Designing a nanobody against an Alcaligenes lipoate–protein ligase

The surface this nanobody covers on its target, a lipoate–protein ligase from Alcaligenes, consists mostly of β-strands. Two phenylalanines form a hydrophobic patch, bordered by charged side chains and backbone groups available for hydrogen bonding.

Target sequence: MHAEYKVPGGKLVVIDLDVKDHMIEQARLSGDFFLEPPEALSLINQALQGLSVNSSAEEIAAHVSRALPKDIEMFGLDPQAIGVVVRRALA

Starting nanobody: EVQLVESGGGLVQPGRSLTLSCAASGFDFSSSNMGWYRQAPGKQRELVAAIVSGEGEYADSVKGRFTISRDNAKNSIYLQMNSLRPEDTALYYCAATRPRRAWDYYWGQGTQVTVSS

Folding the sequences together gives this model.
């Protein structure tokens, strides 16, 4: 499953999902953004694993936000954008 | 071969300005995402500024003092650093990702900025 979301200001968020048994089995986030540390990308992908395909964009965003350490820095990306793009891919 | 080469670092007094440069080669610079990171001795690296889709984004600690800019004709980005403070002392790194590939980072070797009386 694949979706893209262009955030206001022209930032691109891209998601690829593998779904099994009504749950996200694997997620691969990509796009045009910066993270510190860059390894936070794998933490986001891990946080998305096991979420129900019926989760709302808001529930997804909240889950990702809780799964990340508070000191993660993101330019061009936020948990809300992740929620939107994942919900689009599941639709 | 992707190369990022930083320059313009040095020793400056508090309140002064510096301009850092990063010259890029070995990839399609105009379509890439570019940013500046810094790391002070004994501290975690931090994201300072980035250009994503043509707009600059900044850490709160540097907003209003630092400006990132891009010159595609010279395959370069710049960091204008005004009103420098001792806490800005760090090794400054240029970073790049290819479009749509925010997992694949390229790093320069860094240029030292020291702000001291």
């Amino acid at each position: 499953m694949h979706a893209e979301y262009k955030v206001p200001g022209g930032k691109l968020v891209v998601i690829d999902l593998d779904v099994k048994d009504h749950m996200i089995e694997q997620a691969r986030l990509s796009g045009d953004f910066f993270l510190e540390p860059p390894e936070a990308l794998s933490l986001i992908n891990q946080a998305l694993q096991g979420l129900s395909v019926n989760s709302s964009a808001e529930e997804i965003a909240a889950h990702v936000s809780r799964a990340l350490p508070k000191d993660i820095e993101m330019f061009g990306l936020d948990p809300q954008a992740i929620g939107v793009v994942v919900r689009r891919a599941l639709a | 071969e992707v190369q990022l080469v930083e320059s313009g670092g040095g020793l400056v007094q508090p309140g002064r300005s510096l301009t850092l440069s990063c010259a890029a080669s070995g990839f399609d610079f105009s379509s890439s995402n570019m940013g500046w990171y810094r790391q002070a001795p004994g501290k975690q690296r931090e994201l300072v500024a980035a250009i994503v889709s043509g707009e600059g984004e900044y850490a709160d600690s540097v907003k209003g003092r630092f400006t990132i800019s891009r010159d595609n004709a010279k395959n370069s980005i710049y960091l204008q650093m005004n009103s420098l403070r001792p806490e800005d002392t760090a090794l400054y790194y240029c970073a790049a990702t290819r479009p749509r590939r925010a997992w694949d980072y390229y790093w320069g070797q860094g240029t030292q900025v020291t702000v001291s009386s």

Numbering runs sequentially along each chain, without an antibody scheme. All structures and outcomes here are computational: a prediction, not an assay, decides each verdict.

At the start, binder N33, Y37, L47, A50, V52, T97 and Y105 surround target F34, while binder L47, A50 and E57 meet target F75. The nanobody's CDR3 loop runs alongside target residues 30 to 35. Every substitution is in the binder, and each variant is built on, and compared with, the best design so far.

Q: Does N33S reduce binding to the target?

A: Yes, predicted binding falls sharply. In CDR1, N33 hydrogen-bonds to target D32 and rests against target F34. With serine, no reliable complex emerges, perhaps because the shorter side chain cannot serve both partners. N33 stays.

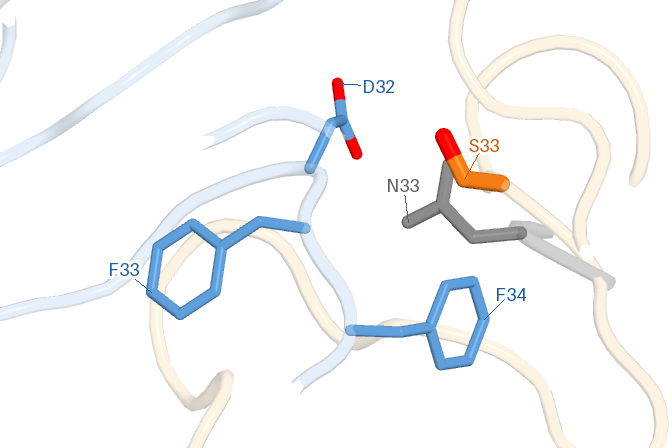
N33S beside target D32 and F34, with the old side chain gray, the new one orange and target residues blue. The close-ups each come from a single predicted structure, whose polar contacts are dashed; the discussion ignores those that don't recur across predictions.

Q: What is your best estimate: do N33M, A59F, R101N and Y105I together strengthen, weaken or preserve binding?

A: They weaken it greatly, by this estimate, and are discarded. Methionine cannot reproduce N33's hydrogen bond to target D32, nor isoleucine Y105's bond to the target L35 backbone. A59 only grazed target F75, and R101 held target G31 through its backbone. The variant's placement is uncertain, so the lost polar groups are only suspects.

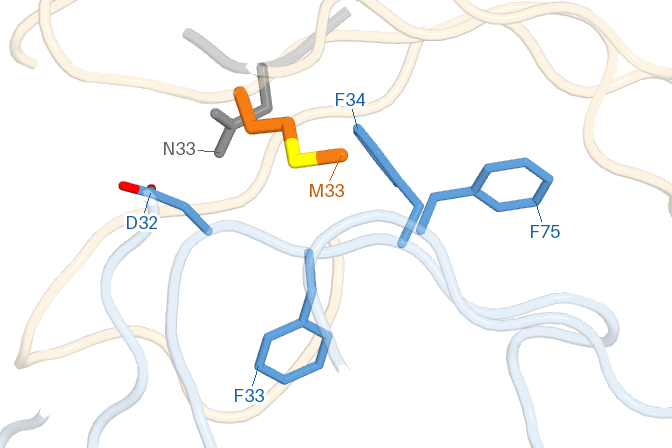
N33M near target D32, F33 and F34.

Q: Would A102P help or hurt the interaction?

A: Help, according to the prediction, and P102 is carried forward. Proline in CDR3 gives up alanine's backbone hydrogen bond to target G31 but touches target S30 as well as F33. Binder R101 also loses its G31 bond, while binder W103 reaches target L41. Added packing and a stiffer loop may outweigh those losses.

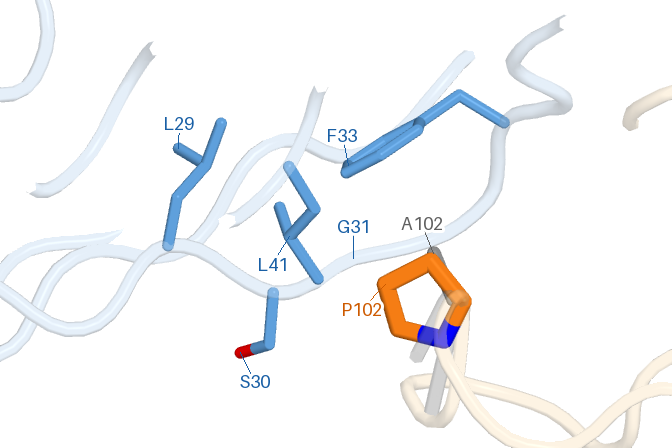
A102P beside target S30, G31, F33 and L41.

Q: How does the N33L, V52T, S53P and P102M variant bind compared with the best design so far?

A: It is predicted to bind far more weakly and is dropped. Leucine lacks the amide that bonded to target D32, and proline lacks the hydroxyl that bonded to target G10. Threonine brings polarity beside target F34, and methionine replaces the ring lying against target S30 and F33. No dependable structure separates these effects.

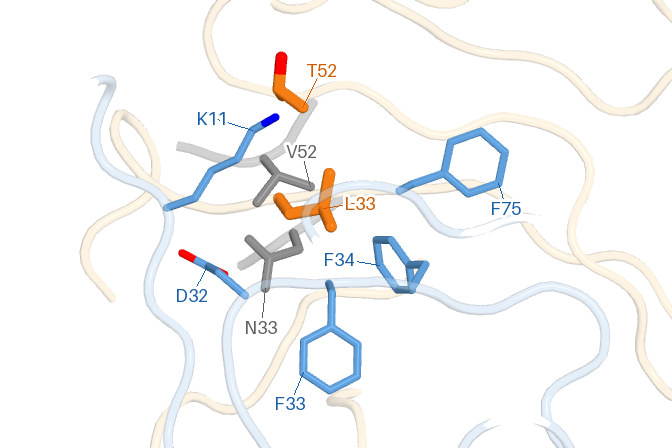
N33L and V52T near target K11, D32 and F34.

Q: Do V52I, E55D, R98Q and D104E disrupt association with the target?

A: No, predicted association improves, and all four are kept. In CDR2, I52 retains valine's contacts with target K11, D32 and F34 and extends to F75. D55 still only brushes target G9 and K11, while Q98 and E104 make no lasting contact.

Elsewhere, binder S53 now bonds to target D32 and binder P99 to the target G31 backbone, as binder R100 releases target E4, L12 and G31. Fuller coverage of the hydrophobic patch is a plausible cause, though no substitution is isolated.

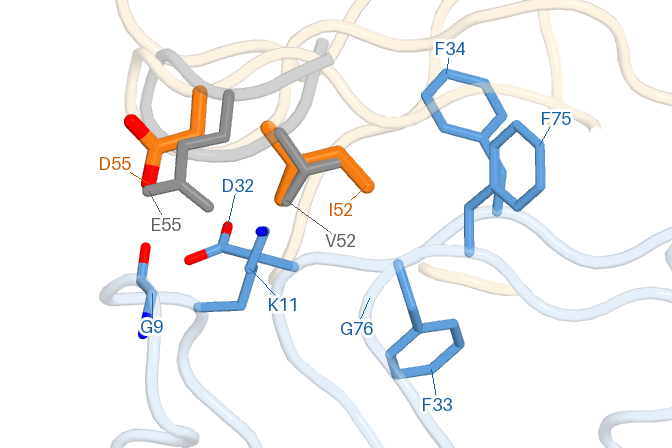
V52I and E55D with target G9, K11, F34 and F75.

Q: Do N33Y and T97Y reduce binding?

A: Yes, by a wide predicted margin, so neither is kept. N33 and T97 both sit against target F34, and N33 also bonds to target D32. The variant finds no convincing fit, possibly because two large rings crowd this space.

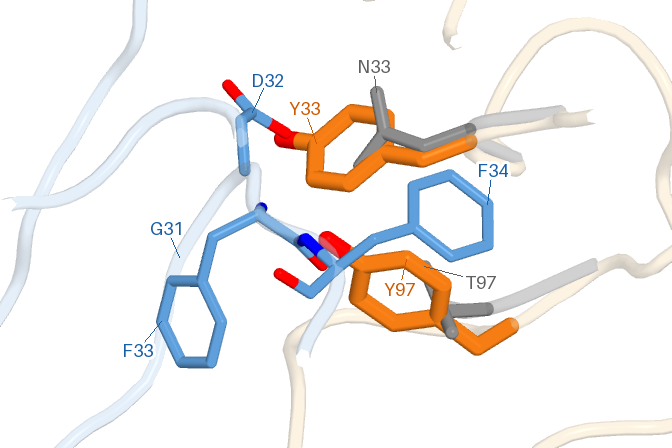
N33Y and T97Y laid onto the earlier design's pose, near target D32 and F34.

Q: Would you estimate that S53I with Y105D strengthens, weakens or preserves binding?

A: It weakens it severely, by this estimate, and the pair is dropped. Isoleucine cannot make serine's hydrogen bond to target D32. Aspartate removes the ring lying on target F34 and P38 and brings negative charge toward an acidic surface. Either could matter, since the new arrangement is unresolved.

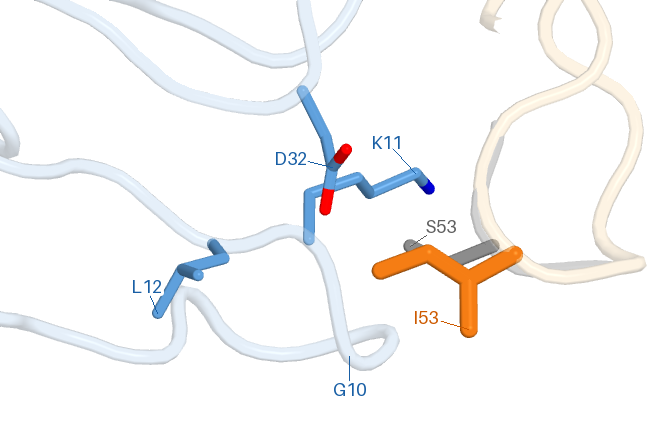
S53I overlaid on the earlier design's pose, beside target G10, K11 and D32.

Q: Would N33H, E57F, Y58I and W103L help or hurt?

A: Hurt, and badly, in the prediction, so all are set aside. N33 bonded to target D32 and E57 to the target G76 backbone, whereas Y58 and W103 only skimmed the target. Disturbing those two bonds may explain why no credible complex forms.

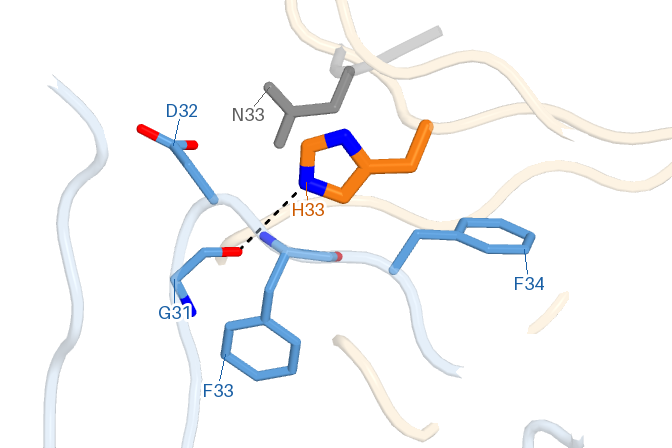
N33H near target G31, D32 and F34.

Q: How does the Y105H variant bind compared with the best design so far?

A: Much more weakly, as modelled, so Y105 remains. Histidine still touches target F34 and P38, but the hydrogen bond to the target L35 backbone disappears. A new contact between binder W103 and target L41 does not compensate. This CDR3 position appears to need tyrosine's larger ring and the reach of its hydroxyl.

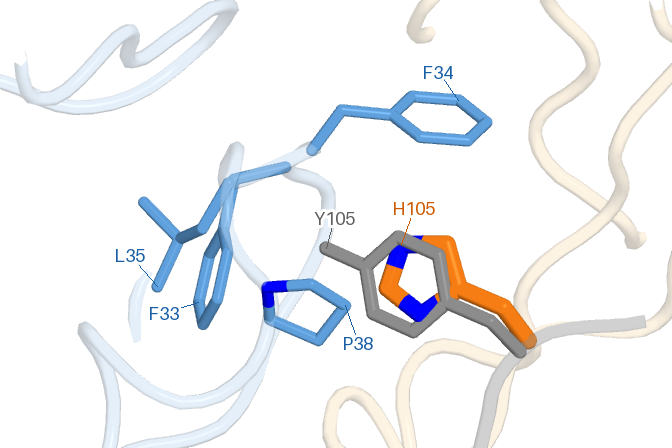
Y105H against target F34, L35 and P38.

Q: Do I52M and E57I disrupt association?

A: Yes, predicted association is heavily disrupted, and both are rejected. Flexible methionine replaces a branched side chain fitted against target F34 and F75, and isoleucine at 57 has no side-chain group to bond with target G76. Without a trustworthy pose, both explanations remain tentative.

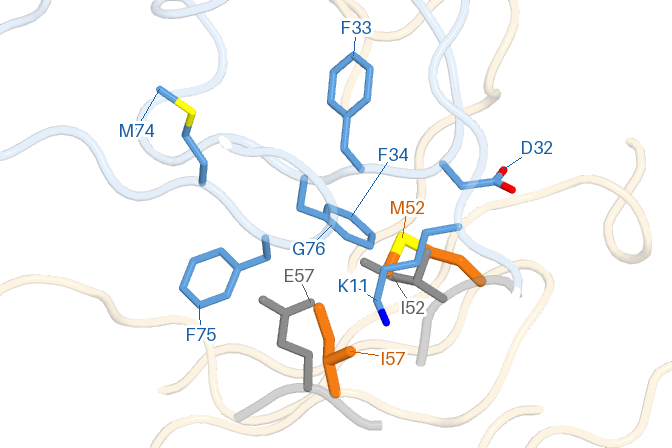
I52M and E57I near target K11, F34, F75 and G76.

Q: Do E57D, Y58M, A96M and Y105R reduce binding?

A: Yes, computed binding drops steeply, and none is retained. The shorter D57 loses target F75 and G76, M58 touches target K11, and M96 makes no stable contact. R105 keeps tyrosine's partners, including the target L35 backbone. Binder N33 and Y37 switch hydrogen-bond partners, with N33 losing its D32 bond and F34 packing on the target. The cost may lie in this rearrangement as well as at position 57.

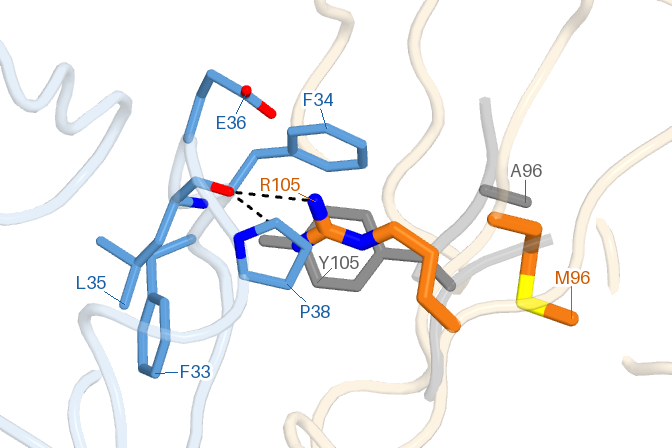
Y105R and A96M with target F34, L35 and P38.

Q: By your best estimate, does Y58W strengthen, weaken or preserve binding?

A: It weakens it, by this estimate, and Y58 stays. Either ring only grazes target F75, and binder E57 gains contact with target K11. The contacts do not explain the loss.

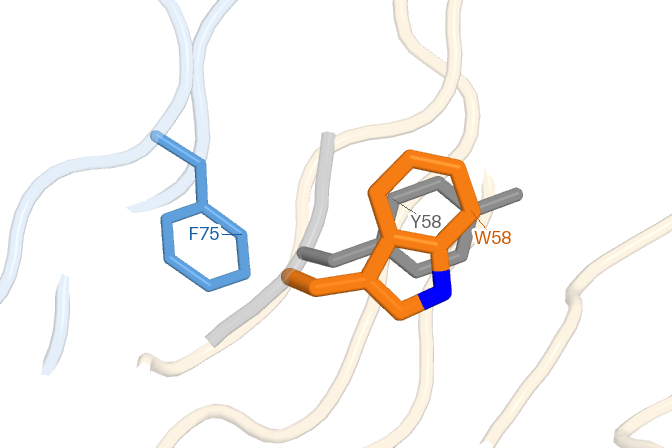
Y58W beside target F75.

Q: Would D55S help or hurt the interaction?

A: Neither, really: predicted binding is about the same, and D55 remains. Both side chains barely reach target G9 and K11, suggesting that this CDR2 position contributes little in the present arrangement.

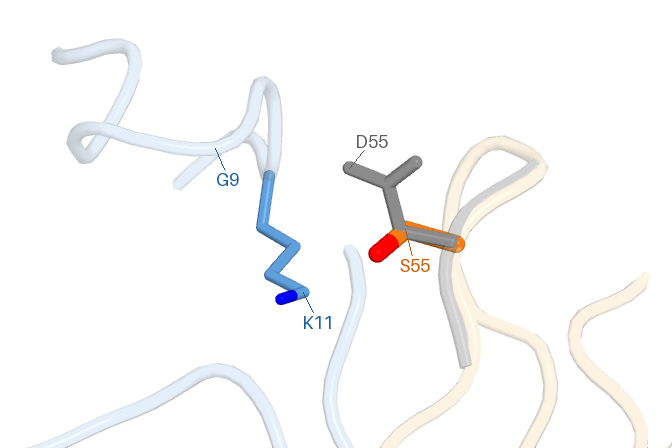
D55S near target G9 and K11.

Q: How does the E57L and T97I variant compare with the best design so far?

A: It is expected to bind far more weakly and is not adopted. Leucine cannot supply glutamate's hydrogen bond to target G76, and isoleucine adds bulk where threonine met target F34. The complex cannot be placed reliably, but extra hydrophobicity seems a poor replacement for these polar residues.

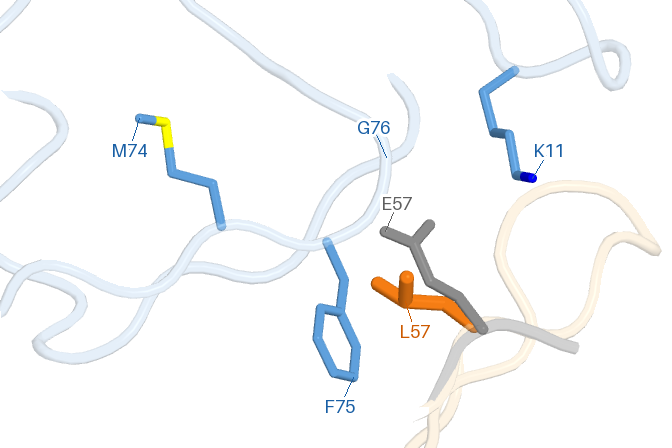
E57L superimposed on the earlier design's pose, near target K11, F75 and G76.

Q: Do P99R and W103Y disrupt association?

A: Yes, predicted association weakens, and the pair is left behind. R99 keeps the backbone bond to target G31 and adds a salt bridge to D32 and packing on L12. Y103 engages target S30, F33 and L41. However, binder framework residues R45 and L47 lose packing on target E36 and E73, respectively. Gains in CDR3 may come at the expense of framework fit or loop rigidity.

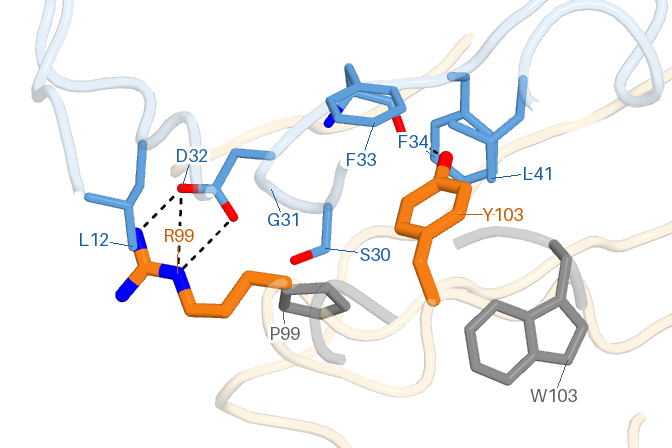
P99R and W103Y with target L12, G31, D32, F33 and L41.

Q: Does S53F reduce binding?

A: Yes, modelled binding declines, so phenylalanine is not kept. Serine's hydrogen bond to target D32 gives way to contact with target G10. A large aromatic ring probably gains little on this polar edge, where glycine offers no side chain to bury it.

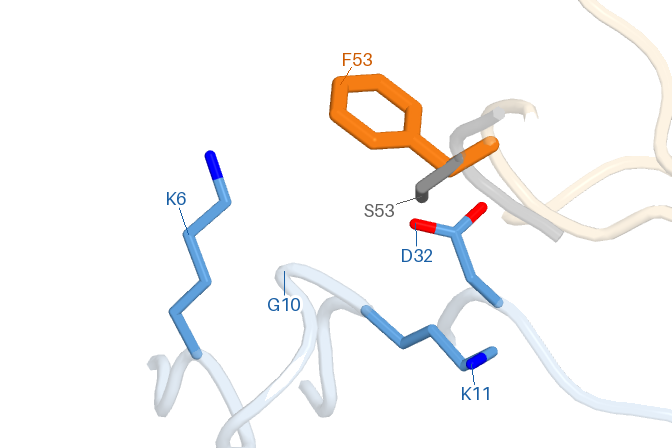
S53F beside target G10, K11 and D32.

Q: Do you estimate that S53K, E57S, A59V and P99E strengthen, weaken or preserve binding?

A: They weaken it greatly, by this estimate, and are discarded. K53 forms a salt bridge with target D32, and V59 meets target F75. But S57 loses the bond to target G76, while E99 loses the backbone bond to target G31 and sets a negative charge near D32. The lost bonds and repulsion plausibly outweigh the gains.

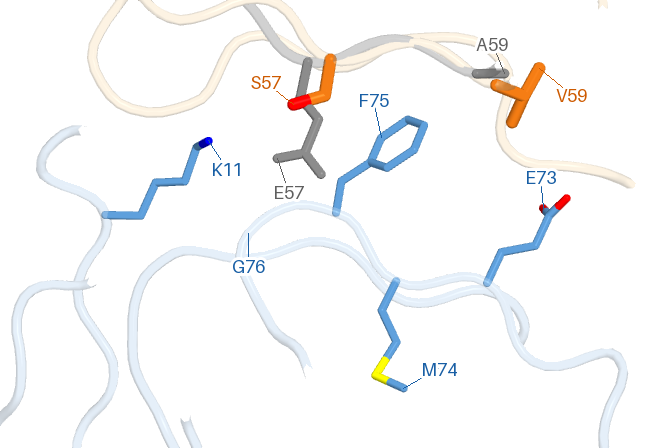
E57S and A59V near target E73, F75 and G76.

Q: Would N33L, A50W, A96Y and Y105M help or hurt?

A: Hurt, with a large predicted loss, so none is kept. All four original residues adjoin target F34. Two alanines become bulky aromatics, and the groups bonding to target D32 and L35 vanish. No well-defined complex results, consistent with crowding, lost bonds or both.

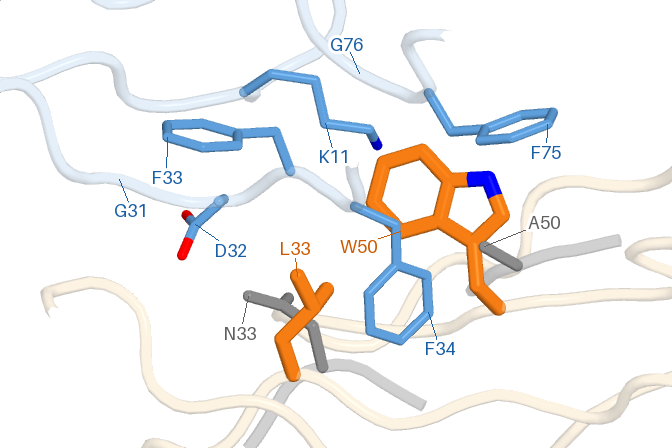
N33L and A50W around target D32, F34 and F75.

Q: How does the S30I and S53A variant bind compared with the best design so far?

A: It is predicted to bind more tightly, and both substitutions are kept. Binder position 30, in CDR1, has no steady target contact before or after. A53 trades the hydrogen bond to target D32 for packing on target K11, and binder D55 gains a salt bridge to that lysine. A small side chain may let CDR2 settle against K11, though an indirect contribution from I30 is possible.

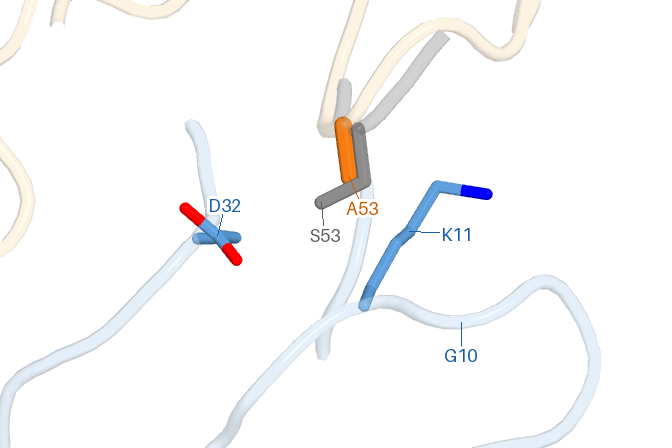
S53A beside target G10, K11 and D32.

The best design overall carries S30I, V52I, S53A, E55D, R98Q, A102P and D104E. It is predicted to bind far better than the start, with a confidently modelled interface.

Final sequence: EVQLVESGGGLVQPGRSLTLSCAASGFDFISSNMGWYRQAPGKQRELVAAIIAGDGEYADSVKGRFTISRDNAKNSIYLQMNSLRPEDTALYYCAATQPRRPWEYYWGQGTQVTVSS

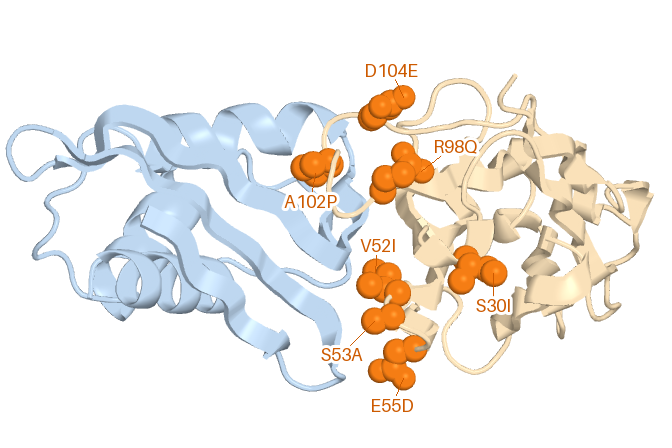
The final complex, with the target pale blue, the binder pale orange and side chains that differ from the start as orange spheres.

The predictions favor a binder that encloses target F34 and F75 with closely fitting side chains: L47, a small A50, a branched I52 and T97. Around them, binder N33 hydrogen-bonds to target D32, binder Y37 and Y105 to the target L35 backbone, and binder E57 to the target G76 backbone. Single substitutions support asparagine at 33 and tyrosine at 105, while the case for glutamate at 57 rests on combined changes.

At the edges, the favored design has prolines at binder positions 99 and 102 along the target strand, a small residue at 53, acidic residues at 55 and 57 facing target K11, and binder R45 paired with target E36. The predictions argue against replacing N33 or Y105, putting phenylalanine at 53 or tryptophan at 58, and, less directly, adding bulk around target F34, shortening binder E57 or making it hydrophobic, or placing negative charge beside target D32.